# Reading a minibinder interface, one variant at a time

The target is an AsnC/Lrp transcription regulator ligand binding domain-containing protein from the Terrabacteria group.

Target sequence: MRATSRGPDSSPPNSLAMAEAAYLLIALDRSTPMAVAREVRKVPGVVDAHVTMGDFDVIALVEHVETKGFPTVAAAVQRIEGVSKVVTCVVVNP

Starting minibinder: MISIIPVSKEEIKKYFPEEVAEKAEKIAEEAAEEYGVTEVVFYKLKLPEGEDPDTRYLLAVYKDPDGDIQATAIKYKR

Predicted complex (target, then binder):
Amino acid sequence: MRATSRGPDSSPPNSLAMAEAAYLLIALDRSTPMAVAREVRKVPGVVDAHVTMGDFDVIALVEHVETKGFPTVAAAVQRIEGVSKVVTCVVVNP
Amino acid sequence: MISIIPVSKEEIKKYFPEEVAEKAEKIAEEAAEEYGVTEVVFYKLKLPEGEDPDTRYLLAVYKDPDGDIQATAIKYKR
């Protein structure tokens, strides 16, 4: 099978493309979102974290997670006291 | 403060770029085909003041049959 499949031609731009990114949507079981955001920012791979409104309380941006992937970062965030749920939204282009 | 605001499929089709709406529809179709899921919830991510004003996200979130949450963030430019 030498023909390339019609699969995705999803190559990144040939410039300095970085590793994948994801947003973590973080729900808390108690009202300490500012403190949790600060702890989330300390997790390796988390670029930044912010308090949010709506169905979630904190959102975090994760980048440069090359080896272990997003589940490892999400698990570390889940271990933070007060965190009840972490949803990983992998960033894609249309 | 960042807001994560629900949006309907009708709003997506009407107010979002066509390629973003097509991607959102494909995600919903794949969730139905692969997992039998009929409910995918969409959110727009409203960035705080001072962020890149041209970059936007449409989030797609659903619960798979095992009860785990699956989600994708579609990045696009306004």
């Amino acid at each position: 099978m030498r023909a390339t499949s019609r699969g995705p031609d999803s190559s990144p731009p040939n410039s300095l493309a970085m590793a994948e990114a994801a947003y973590l949507l973080i729900a808390l079981d108690r009202s300490t979102p500012m403190a949790v955001a600060r702890e989330v920012r300390k997790v390796p791979g988390v670029v930044d974290a912010h308090v949010t409104m709506g169905d979630f309380d904190v959102i975090a941006l994760v980048e440069h997670v090359e080896t272990k992937g997003f589940p490892t970062v999400a698990a570390a965030v889940q271990r933070i006291e007060g965190v009840s749920k972490v949803v990983t939204c992998v960033v894609v282009n249309p | 403060m960042i807001s994560i605001i629900p949006v309907s499929k009708e709003e997506i089709k009407k107010y979002f770029p066509e390629e973003v709406a097509e991607k959102a529809e494909k995600i919903a179709e794949e969730a139905a085909e692969e997992y039998g899921v009929t409910e995918v919830v969409f959110y727009k991510l409203k960035l705080p003041e001072g962020e890149d004003p041209d970059t936007r996200y449409l989030l797609a979130v659903y619960k798979d049959p095992d009860g785990d949450i699956q989600a994708t963030a579609i990045k696009y430019k306004r």

All structures and binding outcomes here are computed predictions, not measurements.

## The fourth strand and its neighbors

The first variant changes binder glutamate 19 to alanine and alanine 71 to leucine, and it is predicted to bind far worse. Originally, Glu19 in the second helix rests against target Pro94, and Ala71 in the fourth strand against target Cys89. The variant has no reliable bound structure. Leucine may be too bulky, though either substitution could be responsible.

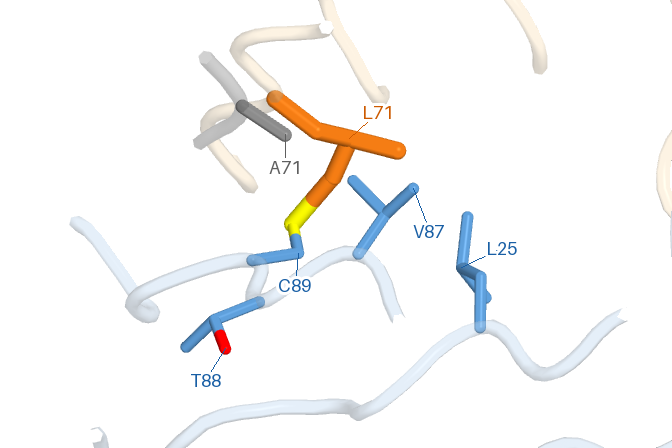
Alanine 71 to leucine near target Leu25, Val87 and Cys89, with the old side chain gray, the new one orange and target residues blue. Dashes in these pictures mark polar contacts in a single prediction; the text follows the consensus of the predictions, so the two can differ.

With lysine 23 changed to glutamate and alanine 73 to proline, the binder performs far worse in prediction than the parent sequence, the best design so far. Binder Lys23 normally touches target Pro94, while Ala73 forms backbone hydrogen bonds with target Val90 and Val92. Proline lacks the amide hydrogen this pairing needs, which may explain why no convincing complex emerges.

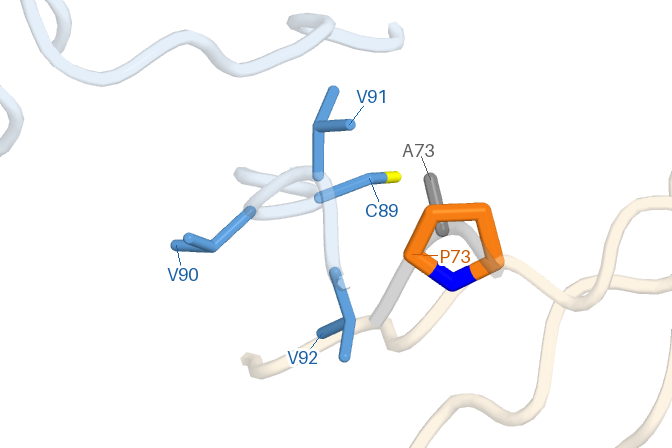
Alanine 73 to proline beside target Val90, Val91 and Val92.

Changing isoleucine 69 to glutamate and threonine 72 to valine boosts predicted binding. Binder Glu69 keeps the contact with target Val87 and adds a salt bridge to target Lys85. Binder Val72 meets target Val92 as threonine did, but with a wholly nonpolar side chain. Either could help, and both enter the parent sequence.

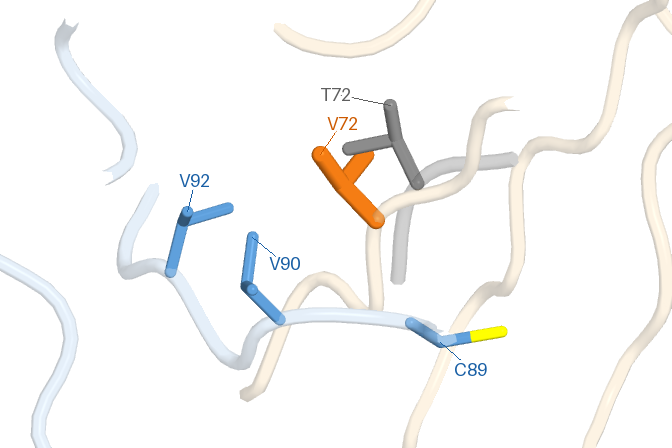
Threonine 72 to valine near target Val90 and Val92.

For glutamate 69 to threonine with alanine 73 to valine, the computed verdict is strongly destabilizing for binding. Threonine cannot make the salt bridge to target Lys85, and a branched valine may crowd the spot where Ala73 meets target Val91. With no trustworthy bound structure, both explanations are tentative.

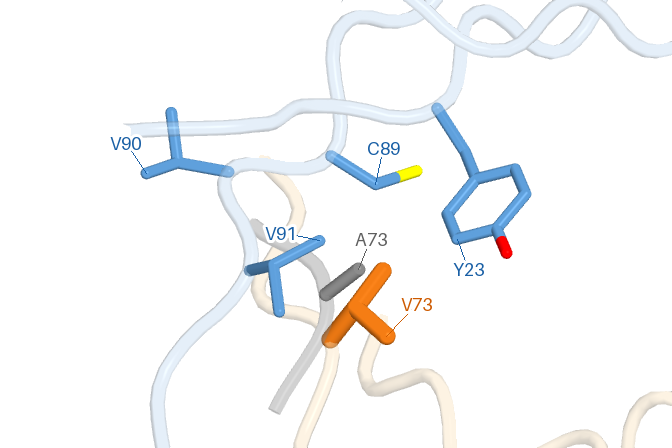
Alanine 73 to valine among target Tyr23, Cys89 and Val91.

Here's the deal with alanine 71 to tryptophan plus isoleucine 74 to leucine: predicted binding is far worse. In the parent sequence, Ala71 touches target Cys89 and hydrogen-bonds to the target backbone at Val90, while Ile74 lies against target Val92 and Pro94. The variant cannot be placed confidently, perhaps because tryptophan holds the strands apart.

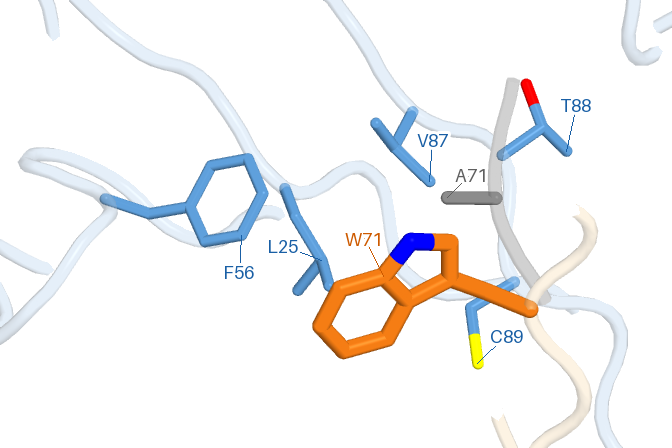
Alanine 71 to tryptophan near target Leu25, Phe56 and Cys89.

The variant changing isoleucine 2 to glycine and alanine 71 to tyrosine falls far below the parent sequence in modelled binding. Glycine removes the side chain that lay against target His50 and Thr52, and no dependable complex appears. Every enlargement of binder position 71 has accompanied a large loss, suggesting limited room, although none comes alone.

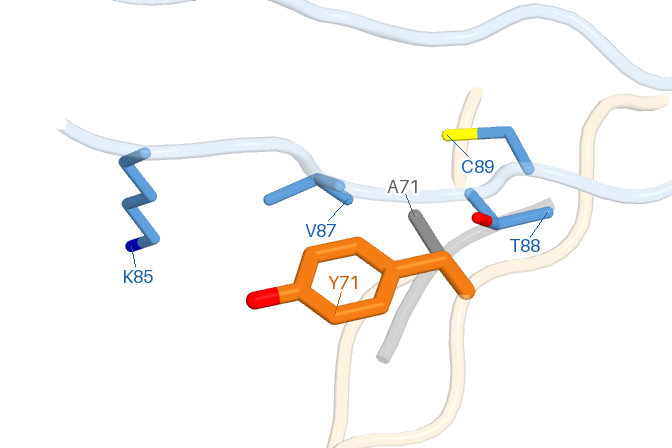
Alanine 71 to tyrosine beside target Val87, Thr88 and Cys89.

## The sheet face and the chain ends

Substituting leucine 45 to methionine and lysine 75 to arginine strengthens predicted binding, and both are carried forward. In the binder's second strand, flexible Met45 retains target Ile59 and also reaches target Tyr23, a plausible source of the gain. Arg75, like lysine, touches target Val91 and pairs with the backbone of target Val92. Elsewhere, binder Ile2 gains a backbone hydrogen bond to target Val51, and binder Leu59 reaches target Cys89.

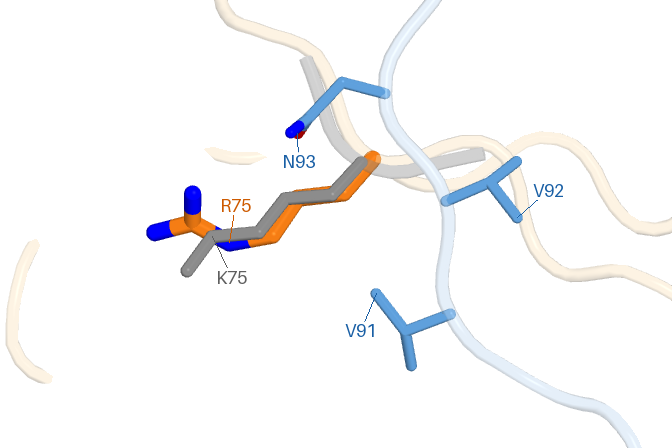
Lysine 75 to arginine alongside target Val91, Val92 and Asn93.

Methionine 1 to serine with serine 8 to threonine comes out neutral for predicted binding, so the parent sequence stays. Binder Met1 covers target Val51, Thr52 and Met53, whereas serine only grazes Val51, suggesting that this packing is dispensable. Binder position 8, in a loop, has no lasting contact either way.

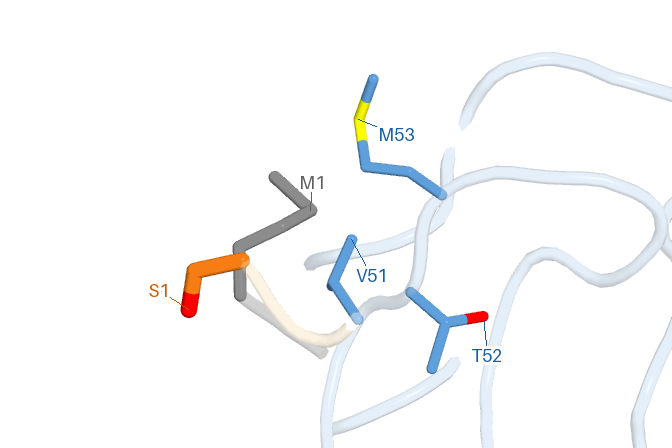
Methionine 1 to serine near target Val51, Thr52 and Met53.

Change alanine 73 to lysine and arginine 75 to proline, and the design is expected to bind far worse. Both original residues touch target Val91 and hydrogen-bond to the backbone of target Val92. No reliable complex results. Lysine may crowd the pairing, while proline cannot donate a backbone hydrogen bond.

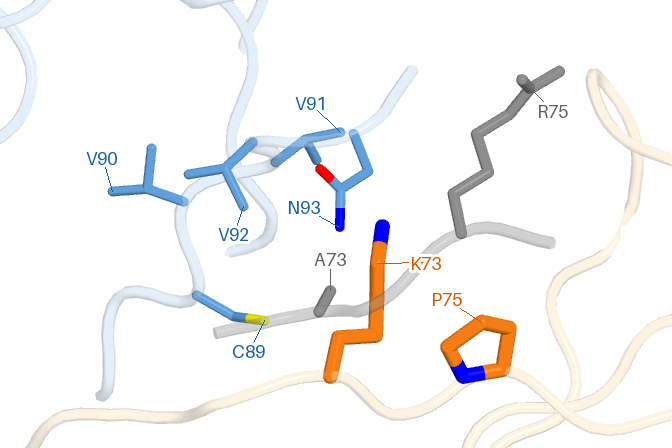
Alanine 73 to lysine and arginine 75 to proline along target Cys89 through Asn93.

Against the target, tyrosine 57 to histidine with arginine 75 to phenylalanine is predicted to perform far worse than the parent sequence. In the binder's third strand, His57 preserves the hydrogen bond and packing with target Tyr23. Phe75 keeps its backbone pairing but loses target Val91. Contacts from binder Ile2 to target Val51 and binder Val20 to target Pro94 also disappear, so the cost may be spread out.

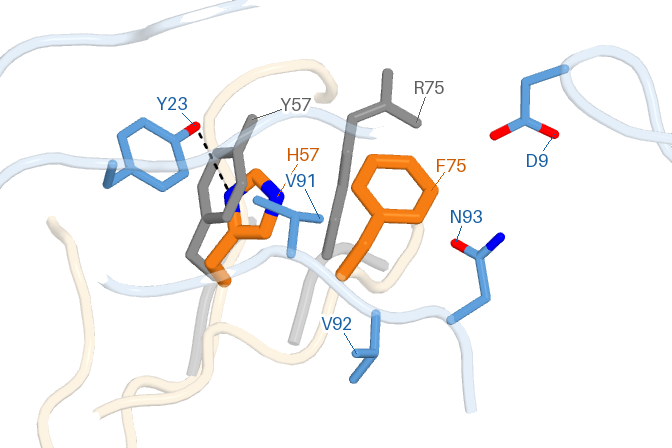
Arginine 75 to phenylalanine and tyrosine 57 to histidine near target Tyr23 and Val91, with the old binder overlaid on the new pose.

## The helix beside target Pro94

What glutamate 19 to serine and lysine 23 to leucine do together is reduce predicted binding. Binder Leu23 still touches target Pro94, but the short Ser19 hardly reaches it. Thinner packing around the proline ring might contribute, though the two effects cannot be separated.

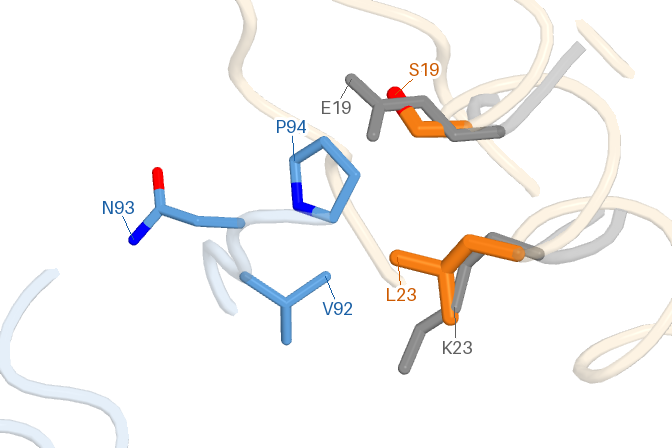
Lysine 23 to leucine and glutamate 19 to serine around target Pro94.

The verdict on lysine 23 to arginine with isoleucine 74 to valine is neutral for modelled binding, and neither is kept. Both still touch target Pro94, with Arg23 adding a hydrogen bond to the backbone of target Asn93 and Val74 reaching target Val92. Losses elsewhere, including the bond between binder Ala71 and target Val90, may offset these gains.

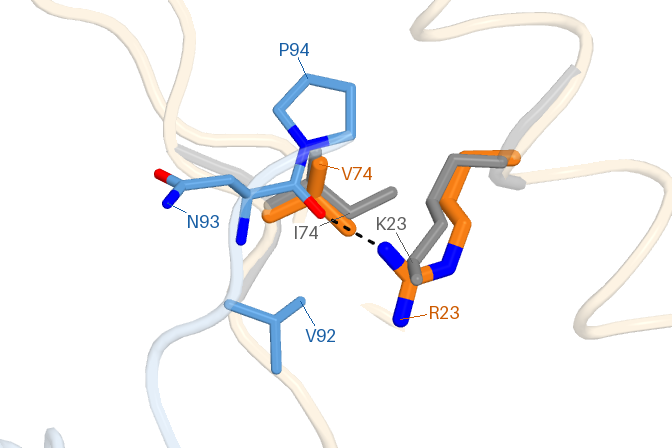
Lysine 23 to arginine and isoleucine 74 to valine near target Val92, Asn93 and Pro94.

## The first and fourth strands

With proline 6 changed to lysine and alanine 71 to glycine, the design is predicted to bind better, and both join the parent sequence. Binder position 6 only brushes target Asp55 before and after. Gly71 gives up packing against target Cys89 but now pairs with the target backbone at Thr88 as well as Val90. Binder Val61 also gains target Val87, although some contacts elsewhere lapse. Removing the methyl group may let the strands settle closer, and lysine's charge could help too.

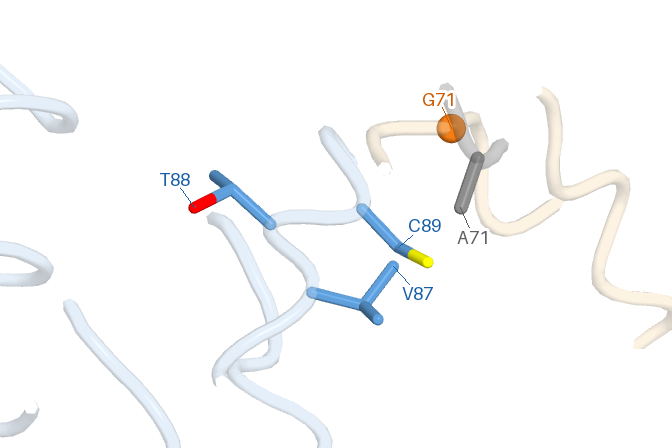
Alanine 71 to glycine beside target Val87, Thr88 and Cys89.

Serine 3 to threonine with valine 7 to leucine performs worse than the parent sequence in predicted binding. Binder position 3 only skims target Met53 in either form, and position 7 makes no persistent contact. The contacts do not explain this loss.

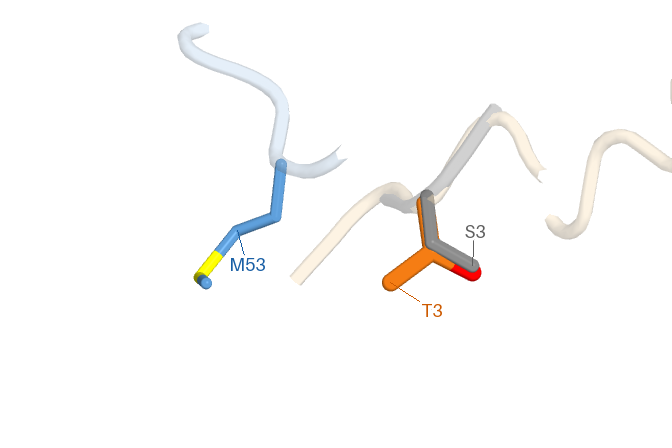
Serine 3 to threonine near target Met53.

Changing lysine 6 to aspartate and alanine 73 to serine sharply reduces computed binding. Binder Asp6 brings a negative charge close to target Asp55. Ser73 retains alanine's backbone bonds, but places a polar hydroxyl by the nonpolar target Val91. Charge repulsion, the cost of burying that hydroxyl, or both could be responsible.

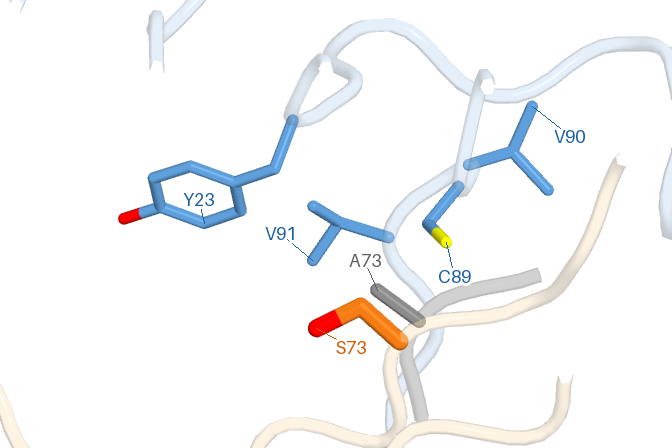
Alanine 73 to serine among target Tyr23, Cys89 and Val91.

## The second helix and the sheet's side chains

Isoleucine 27 to valine with glutamate 34 to histidine is neutral for predicted binding and is not carried forward. Neither of these binder helix positions has a stable target contact before or after, which fits the result.

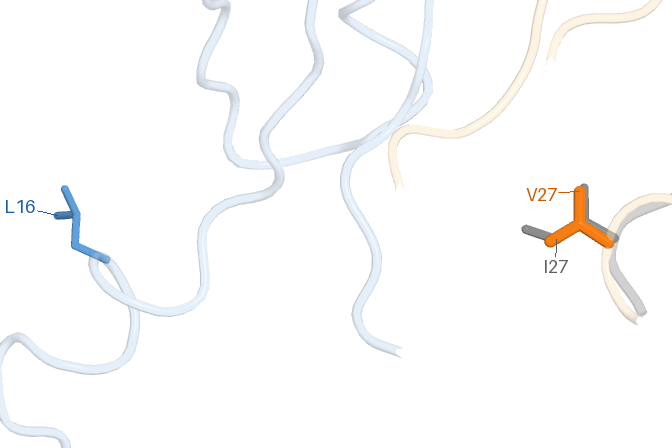
Isoleucine 27 to valine, shown with target Leu16.

Take glutamate 19 to lysine and glutamate 69 to arginine, and the design is expected to bind about the same, so the parent sequence stands. Binder Lys19 largely lets go of target Pro94. Arg69 loses the salt bridge to target Lys85 and the packing against target Val87, but gains a backbone hydrogen bond to target Thr88, which may compensate.

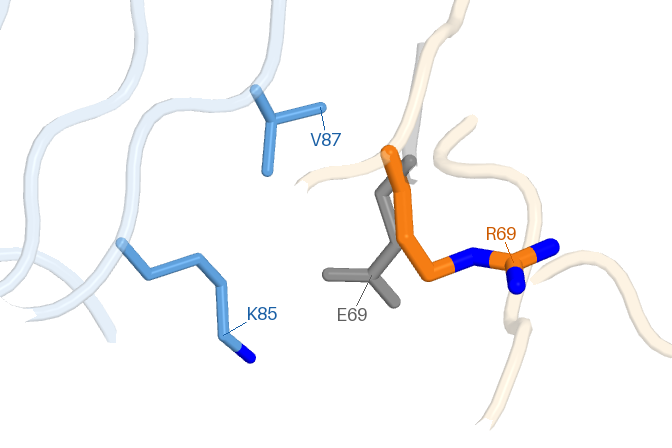
Glutamate 69 to arginine near target Lys85 and Val87.

Tyrosine 43 to lysine with leucine 59 to phenylalanine performs on par with the parent sequence in prediction and is not adopted. Binder Lys43 trades packing against target Asp55 for a salt bridge and still touches target Phe56. The larger Phe59 extends from target Leu25 to Tyr23 and Cys89. However, binder Ile4 and Met45 both lose target Ile59, possibly cancelling any benefit.

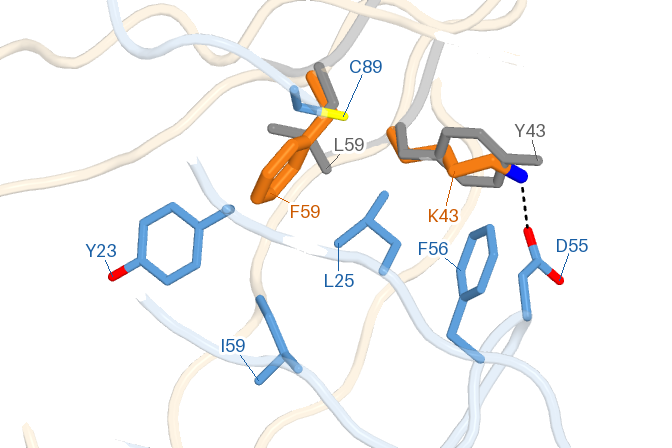
Leucine 59 to phenylalanine and tyrosine 43 to lysine among target Tyr23, Leu25, Asp55 and Phe56.

Substituting glutamate 49 to serine and leucine 59 to methionine leaves predicted binding about as it was, and neither is kept. Binder loop position 49 loses only a glancing contact with target His50, and Met59 offers target Leu25 much the same nonpolar surface as leucine.

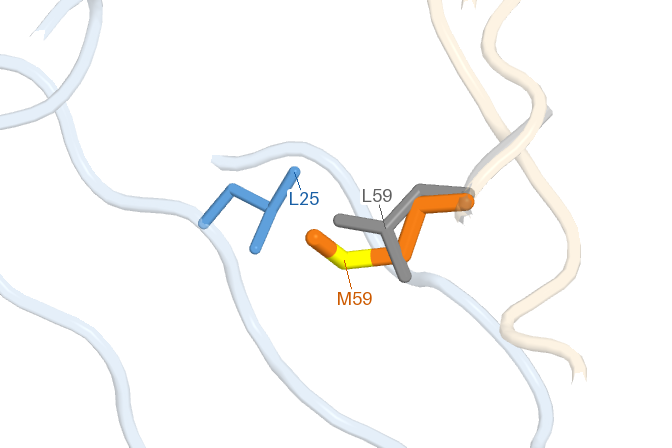
Leucine 59 to methionine against target Leu25.

## The whole interface

The best design is predicted to bind far better than the start. It changes proline 6 to lysine, leucine 45 to methionine, isoleucine 69 to glutamate, alanine 71 to glycine, threonine 72 to valine and lysine 75 to arginine.

Final sequence: MISIIKVSKEEIKKYFPEEVAEKAEKIAEEAAEEYGVTEVVFYKMKLPEGEDPDTRYLLAVYKDPDGDEQGVAIRYKR

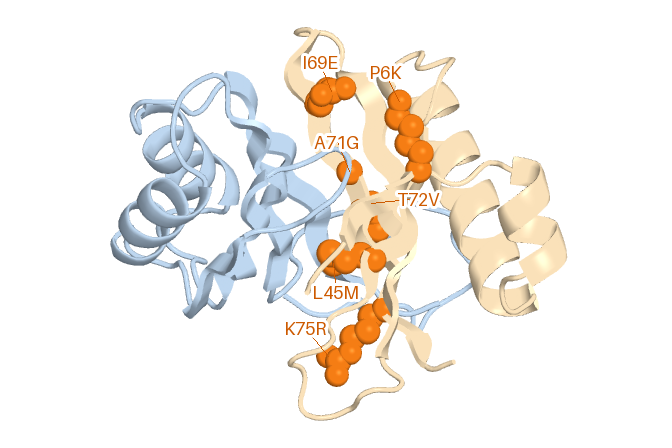
The final complex, with the target pale blue, the binder pale orange and side chains that differ from the start as orange spheres.

The predictions favor a binder whose fourth strand pairs with the target backbone from Thr88 to Val92. That suggests glycine at binder position 71, alanine at 73, nonpolar side chains at 72 and 74, and arginine or lysine at 75 to lie along target Val91. Binder Ile2 and Ile4 supply another patch of packing and backbone bonds around target Thr52 to Asp55.

Across the binder's sheet, the favored design has hydrophobic Met45 and Leu59 facing target Tyr23, Ile59 and Leu25, and Tyr57 hydrogen-bonding to target Tyr23. Binder position 59 also tolerates phenylalanine or methionine, and 69 accepts either charge. Long side chains at binder positions 19 and 23 reach toward target Pro94.

Because the substitutions come in pairs, individual blame remains an inference. Still, the predictions argue against bulk at binder position 71, anything larger than alanine at 73, proline in the pairing strand, and negative charge beside target Asp55.